The target was a DUF4031 domain-containing protein from the bacterial family Micromonosporaceae. Its binding site combined one face of a helix with neighbouring strands and loops, mixing nonpolar side chains with several arginines and lysines.

The target sequence, which may be one domain of the full protein: MSVYVDNARIPARVNRINGRWSHLTADTVEELNAFAARLGLRPEWFQTCKRKCHSTMPCVHWHYDVTDSKRTEAIAAGAQPIDLRTWAEITKARREAAARTTA

The starting design, a 69-residue minibinder: SKLMRAFRRMMKIIDSMEKQGVSSSRIFDTIVKMMKSLDRNFNPESPEFAVAARTLYDKAMEVHDKEDQ

Predicted complex (target, then binder):
Amino acid sequence: MSVYVDNARIPARVNRINGRWSHLTADTVEELNAFAARLGLRPEWFQTCKRKCHSTMPCVHWHYDVTDSKRTEAIAAGAQPIDLRTWAEITKARREAAARTTA
Amino acid sequence: SKLMRAFRRMMKIIDSMEKQGVSSSRIFDTIVKMMKSLDRNFNPESPEFAVAARTLYDKAMEVHDKEDQ
Repeated sequence: MSVYVDNARIPARVNRINGRWSHLTADTVEELNAFAARLGLRPEWFQTCKRKCHSTMPCVHWHYDVTDSKRTEAIAAGAQPIDLRTWAEITKARREAAARTTA
Repeated sequence: SKLMRAFRRMMKIIDSMEKQGVSSSRIFDTIVKMMKSLDRNFNPESPEFAVAARTLYDKAMEVHDKEDQ
């Protein structure tokens, strides 16, 4: 079981909240959703990348957006802190796996 | 604005690195440093900051996807 949270801290307005947002993800969607529920995140906050993945393959960027305080909670609950390179490696690995199964 | 001038310089540097054949890994690391520099030097509440930060992030992800090509 592995859950990850990066340190992207991208400034954006998410759900009408201006903030600095990082990516919470996991090895599987099921693990991610279970972990997010324990953290008090609502299921409708689950995010996919509509432009990059929509037309050709399942989205590989699935995640929850978290602010700094929720990121701290996630780490305390067992999420592994990662950097942006590791986040990029995770999504690339998902894309490569998806290409193998849809070929 | 000072932010937009800095951002345009950053994008020109990235383009130059790509044209010179600098490794995708080094370009990625450079972009991450640029994102940190934006964060240190400019107001994060401005709409221009959000555009610049998102553009750099998207570029970093794009560069990383090319690493094996």

The binder's second and third helices lay against the target helix running from Leu84 to Arg95, and reached across to the target's Arg9, Pro11 and Arg20. Each mutant carried one edit to the parent sequence, meaning the best design at that point. All structures and outcomes were computed by a model, and none was confirmed by experiment.

The first mutant, D39W, lost heavily to the parent sequence in predicted binding. Asp39, on the binder's second helix, had formed salt bridges with the target's Arg9 and Arg20. Tryptophan instead leaned against those arginines and Pro11, while the binder's Ala53 lost touch with Pro11. The large ring may have been too bulky for this polar spot.

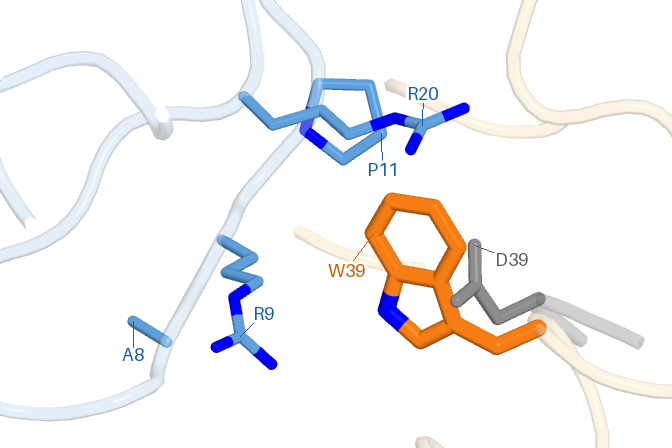
D39W beside the target's Arg9, Pro11 and Arg20, with the old side chain in gray, the new one in orange and target residues in blue. Each close-up shows one of several predicted models, with close polar atoms joined by dashes; some don't hold up in repeat predictions, and the text doesn't count them.

With A53S, modelled binding was essentially unchanged. Ala53, on the binder's third helix, rested against the target's Pro11, and serine, which is only a little larger, did the same. Alanine stayed, since a tie never replaced the parent sequence.

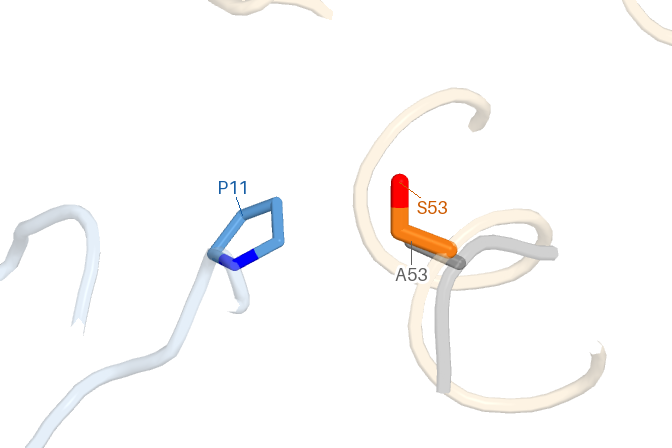
A53S next to the target's Pro11.

The model suggested that D65E left affinity about where it was. Asp65, on the binder's third helix, paired with the target's Arg95. The longer glutamate kept that salt bridge and added some packing against the arginine, to no evident benefit.

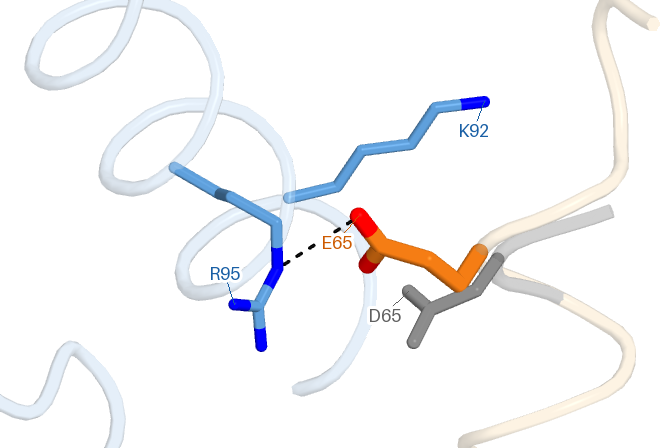
D65E with the target's Lys92 and Arg95.

F28H fell far behind the parent sequence in predicted binding. Phe28, on the binder's second helix, had covered Leu84, Arg85 and Ala88 of the target helix. The mutant could not be placed reliably, so its contacts are unknown, but a smaller, more polar ring was probably a poor match for that largely nonpolar surface.

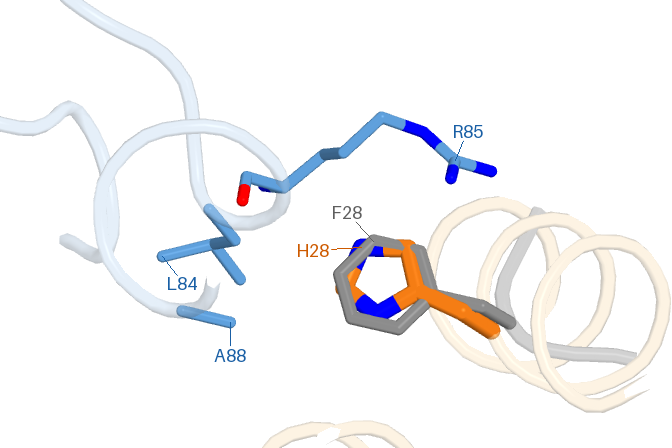
F28H with the target's Leu84, Arg85 and Ala88.

Computed binding for M61A was severely impaired. Met61 had reached from the binder's third helix to the target's Trp87 and Ala88. The model found no dependable arrangement for this mutant either. Alanine was presumably too short to fill the space against the tryptophan.

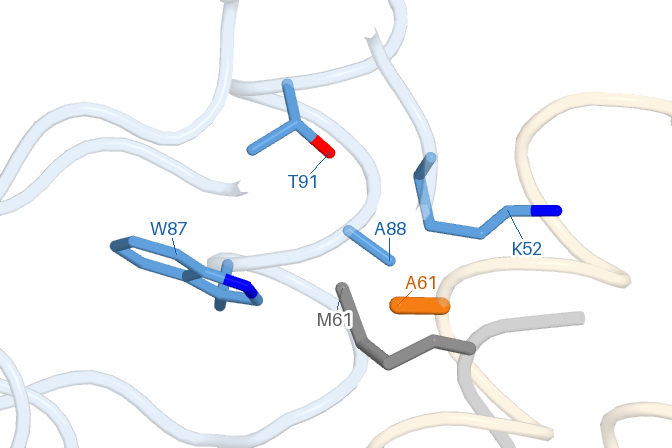
M61A near the target's Trp87, Ala88 and Thr91.

The model put affinity higher than before with F49I. Phe49, on the binder's third helix, had touched the target's Pro11, and isoleucine kept the same partner. A compact, branched side chain may have fitted the proline ring more snugly, though the contacts alone do not explain the gain. F49I became part of the parent sequence.

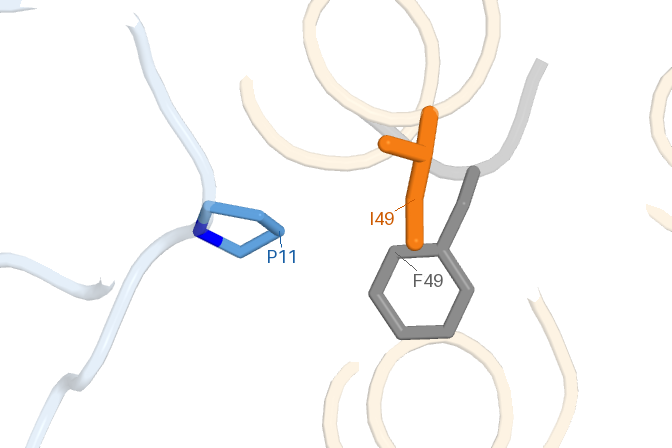
F49I beside the target's Pro11.

D65Q tied with this new parent sequence in predicted binding. Glutamine still lay against the target's Arg95 but could not form the salt bridge, while a new one appeared between the binder's Asp58 and the target's Lys52. Either the charge at position 65 mattered little or the new pairing made up for it.

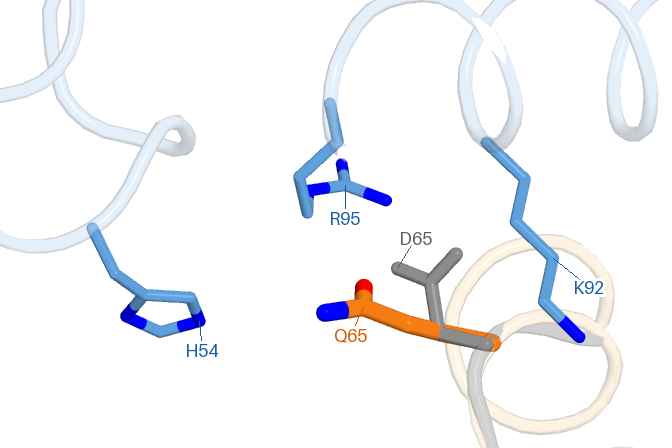
D65Q with the target's His54, Lys92 and Arg95.

Expected binding held steady with H64Y. His64, on the binder's third helix, lay across the target's Ala88, Glu89 and Lys92, with a backbone hydrogen bond to Lys92. Tyrosine preserved the packing without that bond, suggesting that one flat ring could stand in for another. Elsewhere, the binder's Val32 met the target's Leu84, and Asp39 gained a backbone hydrogen bond to the target's Arg20.

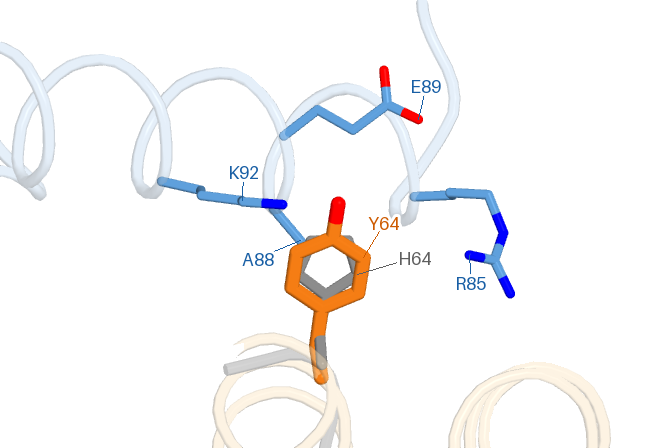
H64Y among the target's Arg85, Ala88, Glu89 and Lys92.

According to the model, D68S left affinity roughly the same. Asp68, in the binder's tail, formed a salt bridge with the target's Lys92 but also sat near the negatively charged Glu96. Serine only grazed Lys92, so losing an attraction and a repulsion together may have evened out.

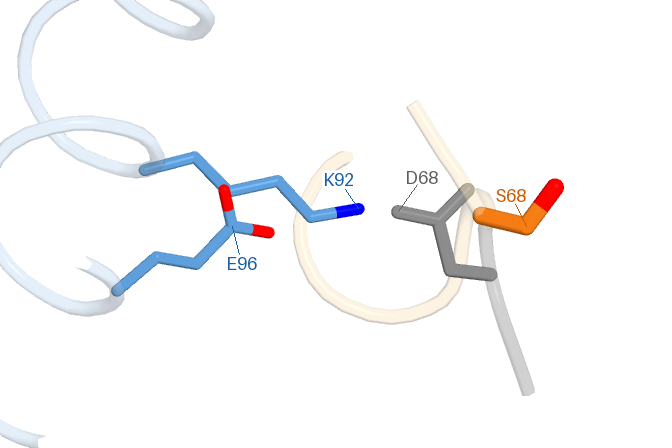
D68S with the target's Lys92 and Glu96.

For A53P, the predicted advantage in binding went to the parent sequence. Proline kept alanine's contact with the target's Pro11. The binder's Val32 also gained contact with the target's Leu84, and its Phe42 with Pro11 and Arg20, so the contacts do not account for the decline. Proline lacks the backbone hydrogen that a helix uses for bonding and may have strained the third helix.

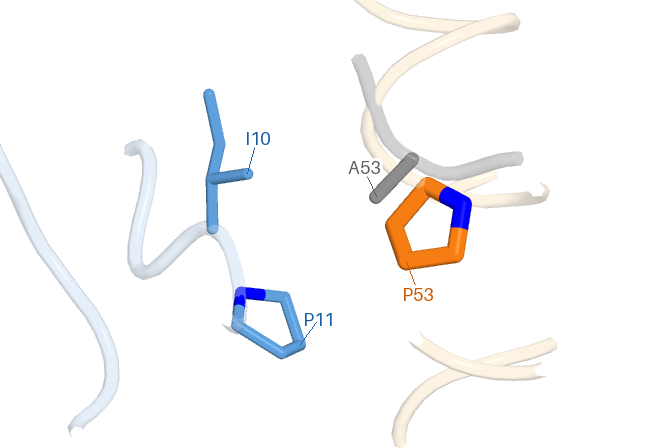
A53P near the target's Ile10 and Pro11.

In modelled binding, the S25G mutant was much the same. Ser25, on the binder's second helix, had both side-chain and backbone hydrogen bonds to the target's Arg85. Glycine retained the backbone bond, and the binder's Asp58 again paired with the target's Lys52. The serine hydroxyl appeared dispensable.

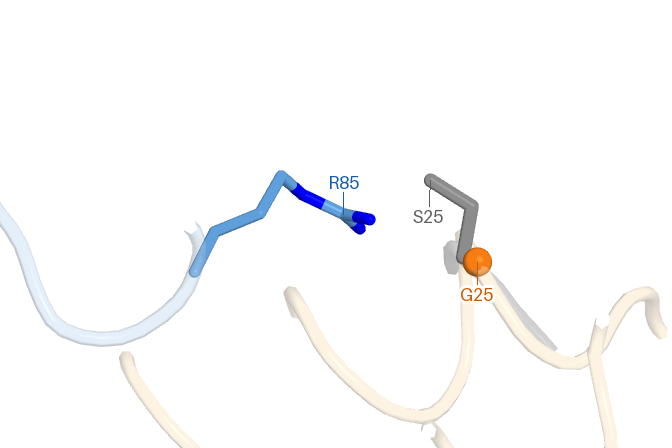
S25G beside the target's Arg85.

The model indicated that H64L lowered affinity. Leucine kept the backbone hydrogen bond to the target's Lys92 but lost histidine's packing against Ala88, Glu89 and Lys92. Tyrosine had made the opposite trade and tied, which suggests that a ring covering this stretch of target helix counted for more than the bond.

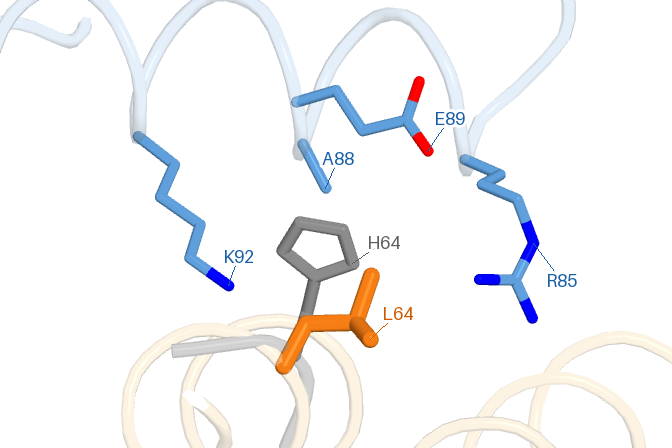
H64L with the target's Ala88, Glu89 and Lys92.

E45I beat the parent sequence in predicted binding. Glu45, in the loop between the binder's second and third helices, had only brushed the target's Asn18. Isoleucine settled against Pro11, Asn18 and Gly19 on the target's strands. The binder's Phe42 and Asn43 also gained backbone hydrogen bonds to the target's Arg20, and its Val32 reached Leu84. A nonpolar side chain is easier to bury than a charged one, and it plausibly helped seat the whole loop. E45I was carried forward alongside F49I.

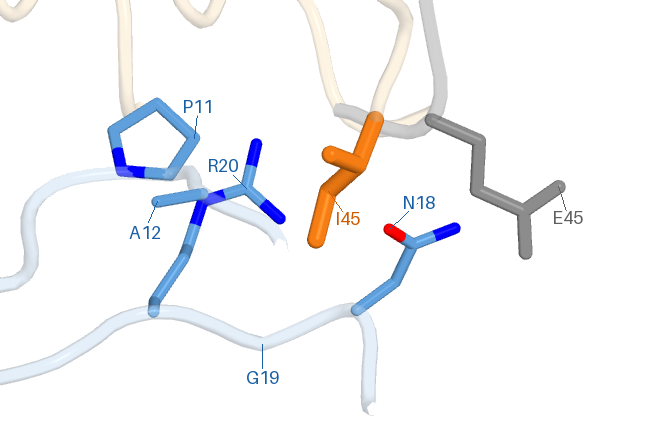
E45I with the target's Pro11, Asn18, Gly19 and Arg20.

Computed binding hardly moved with D58F. Asp58, on the binder's third helix, made only glancing contact with the target's Lys52 in the parent sequence. Phenylalanine lay against that lysine more fully, but covering a flexible loop side chain may have been worth little.

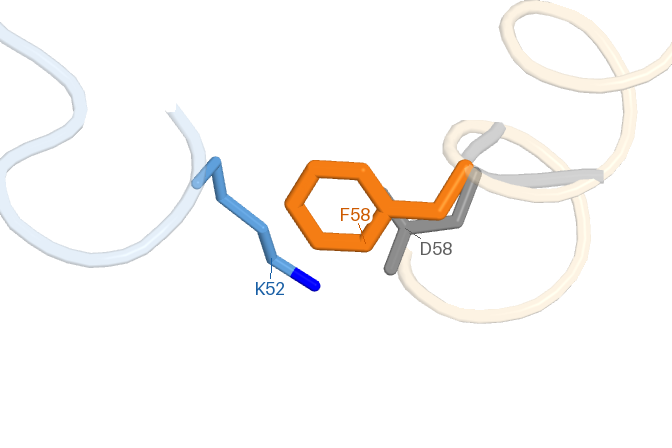
D58F next to the target's Lys52.

The model suggested that Y57F left affinity near its previous level. Tyr57, on the binder's third helix, nestled among the target's Ile10, His23 and Leu84 and hydrogen-bonded to Trp87. Phenylalanine kept those neighbours and replaced the bond with packing against Trp87, so the hydroxyl seemed optional.

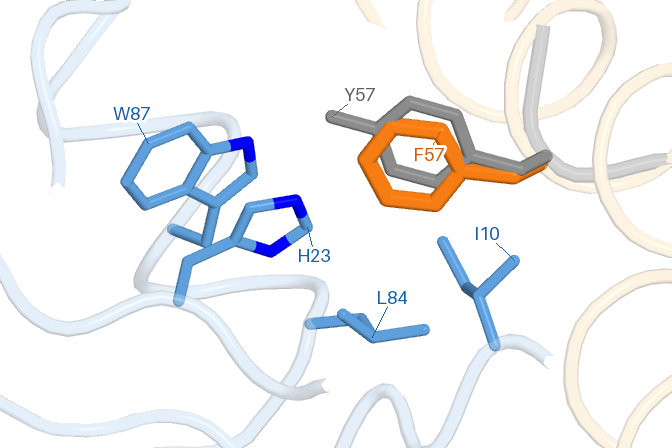
Y57F among the target's Ile10, His23, Leu84 and Trp87.

M61Y came out behind the parent sequence in predicted binding. Methionine had touched both Trp87 and Ala88 of the target, whereas tyrosine kept only Ala88. With alanine also having fared badly, the position seemed to need both reach and flexibility to follow the tryptophan's surface.

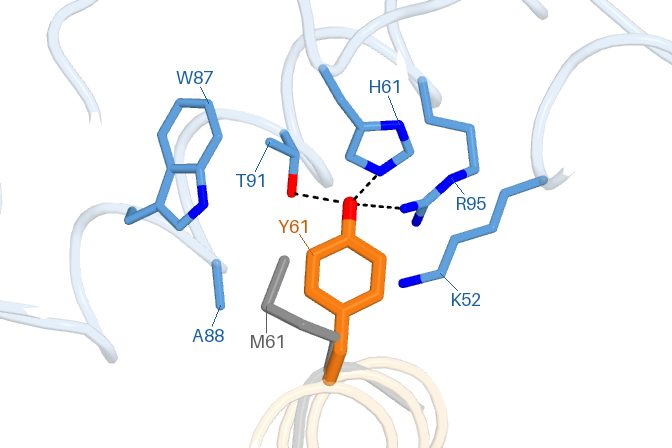
M61Y near the target's Trp87, Ala88, Thr91 and Arg95.

Modelled binding was greatly weakened by Y57P. The edit removed the ring that had spanned the target's Ile10, His23 and Leu84, and no trustworthy complex emerged. Given that phenylalanine was tolerated, the likely causes were the missing ring, a proline disrupting the third helix, or both.

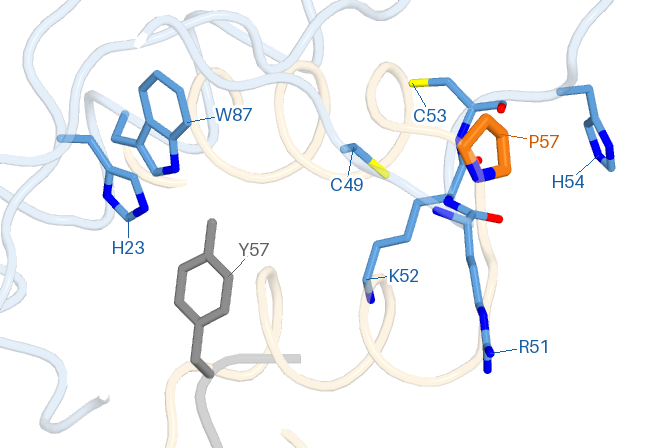
Y57P laid onto the parent sequence's pose, with target residues including His23, Lys52 and Trp87.

By the model's estimate, D39S left affinity about where it had been. Serine gave up the salt bridges but hydrogen-bonded to the target's Arg20 and the backbone of Arg9, and it also touched Pro11. The binder's Asn43 swapped its backbone bond to Arg20 for a side-chain one. A small polar residue apparently sufficed, pointing to bulk as tryptophan's problem, although that edit was made in an earlier parent sequence.

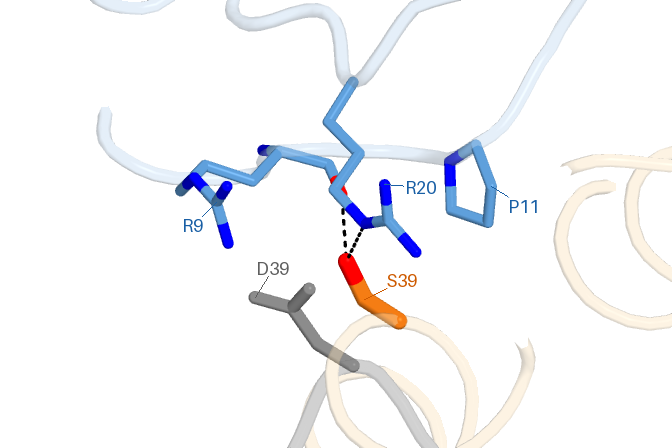
D39S with the target's Arg9, Pro11 and Arg20.

N43Y drew level with the parent sequence in predicted binding. Like Asn43 in the binder's loop, tyrosine had a backbone hydrogen bond to the target's Arg20, and it also leaned on that arginine. The useful contact here may have depended little on the side chain.

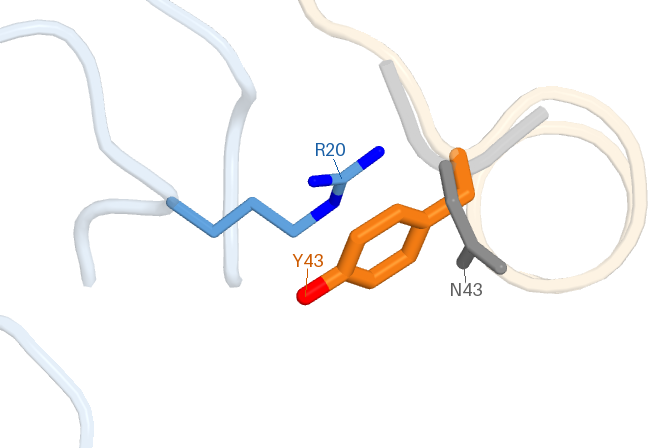
N43Y beside the target's Arg20.

The best design overall was F49I/E45I. It was predicted to bind far better than the starting design, and its interface was modelled with confidence.

The final sequence: SKLMRAFRRMMKIIDSMEKQGVSSSRIFDTIVKMMKSLDRNFNPISPEIAVAARTLYDKAMEVHDKEDQ

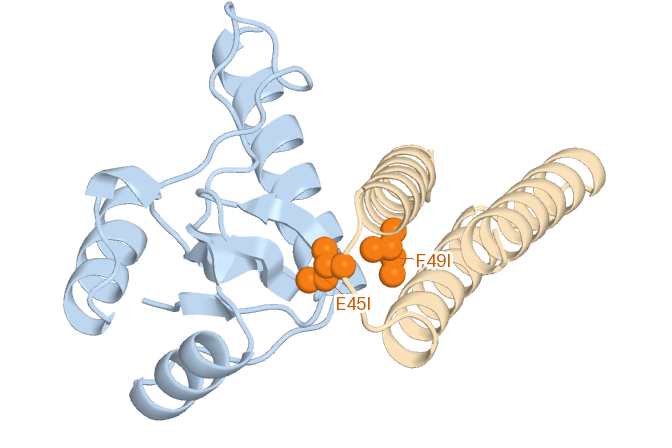
The final complex, with the target in pale blue, the binder in pale orange and the side chains changed by F49I/E45I as orange spheres.

For this target, the predictions favor a nonpolar core laid along the helix bearing Leu84, Trp87 and Ala88. On the binder, that means phenylalanine at 28, tyrosine or phenylalanine at 57, a flexible methionine at 61, and a ring such as histidine or tyrosine at 64. They also favor isoleucine at binder positions 45 and 49, around the target's Pro11, with the loop close enough to hydrogen-bond to Arg20.

The polar contacts allow more freedom. Binder position 39 can take aspartate or serine, and the edits tried at 25, 43, 58, 65 and 68 made little predicted difference. The changes to avoid, by these predictions, are a bulky ring at 39, a polar ring at 28, a very short side chain or a rigid aromatic one at 61, leucine in place of the ring at 64, and proline within the third helix.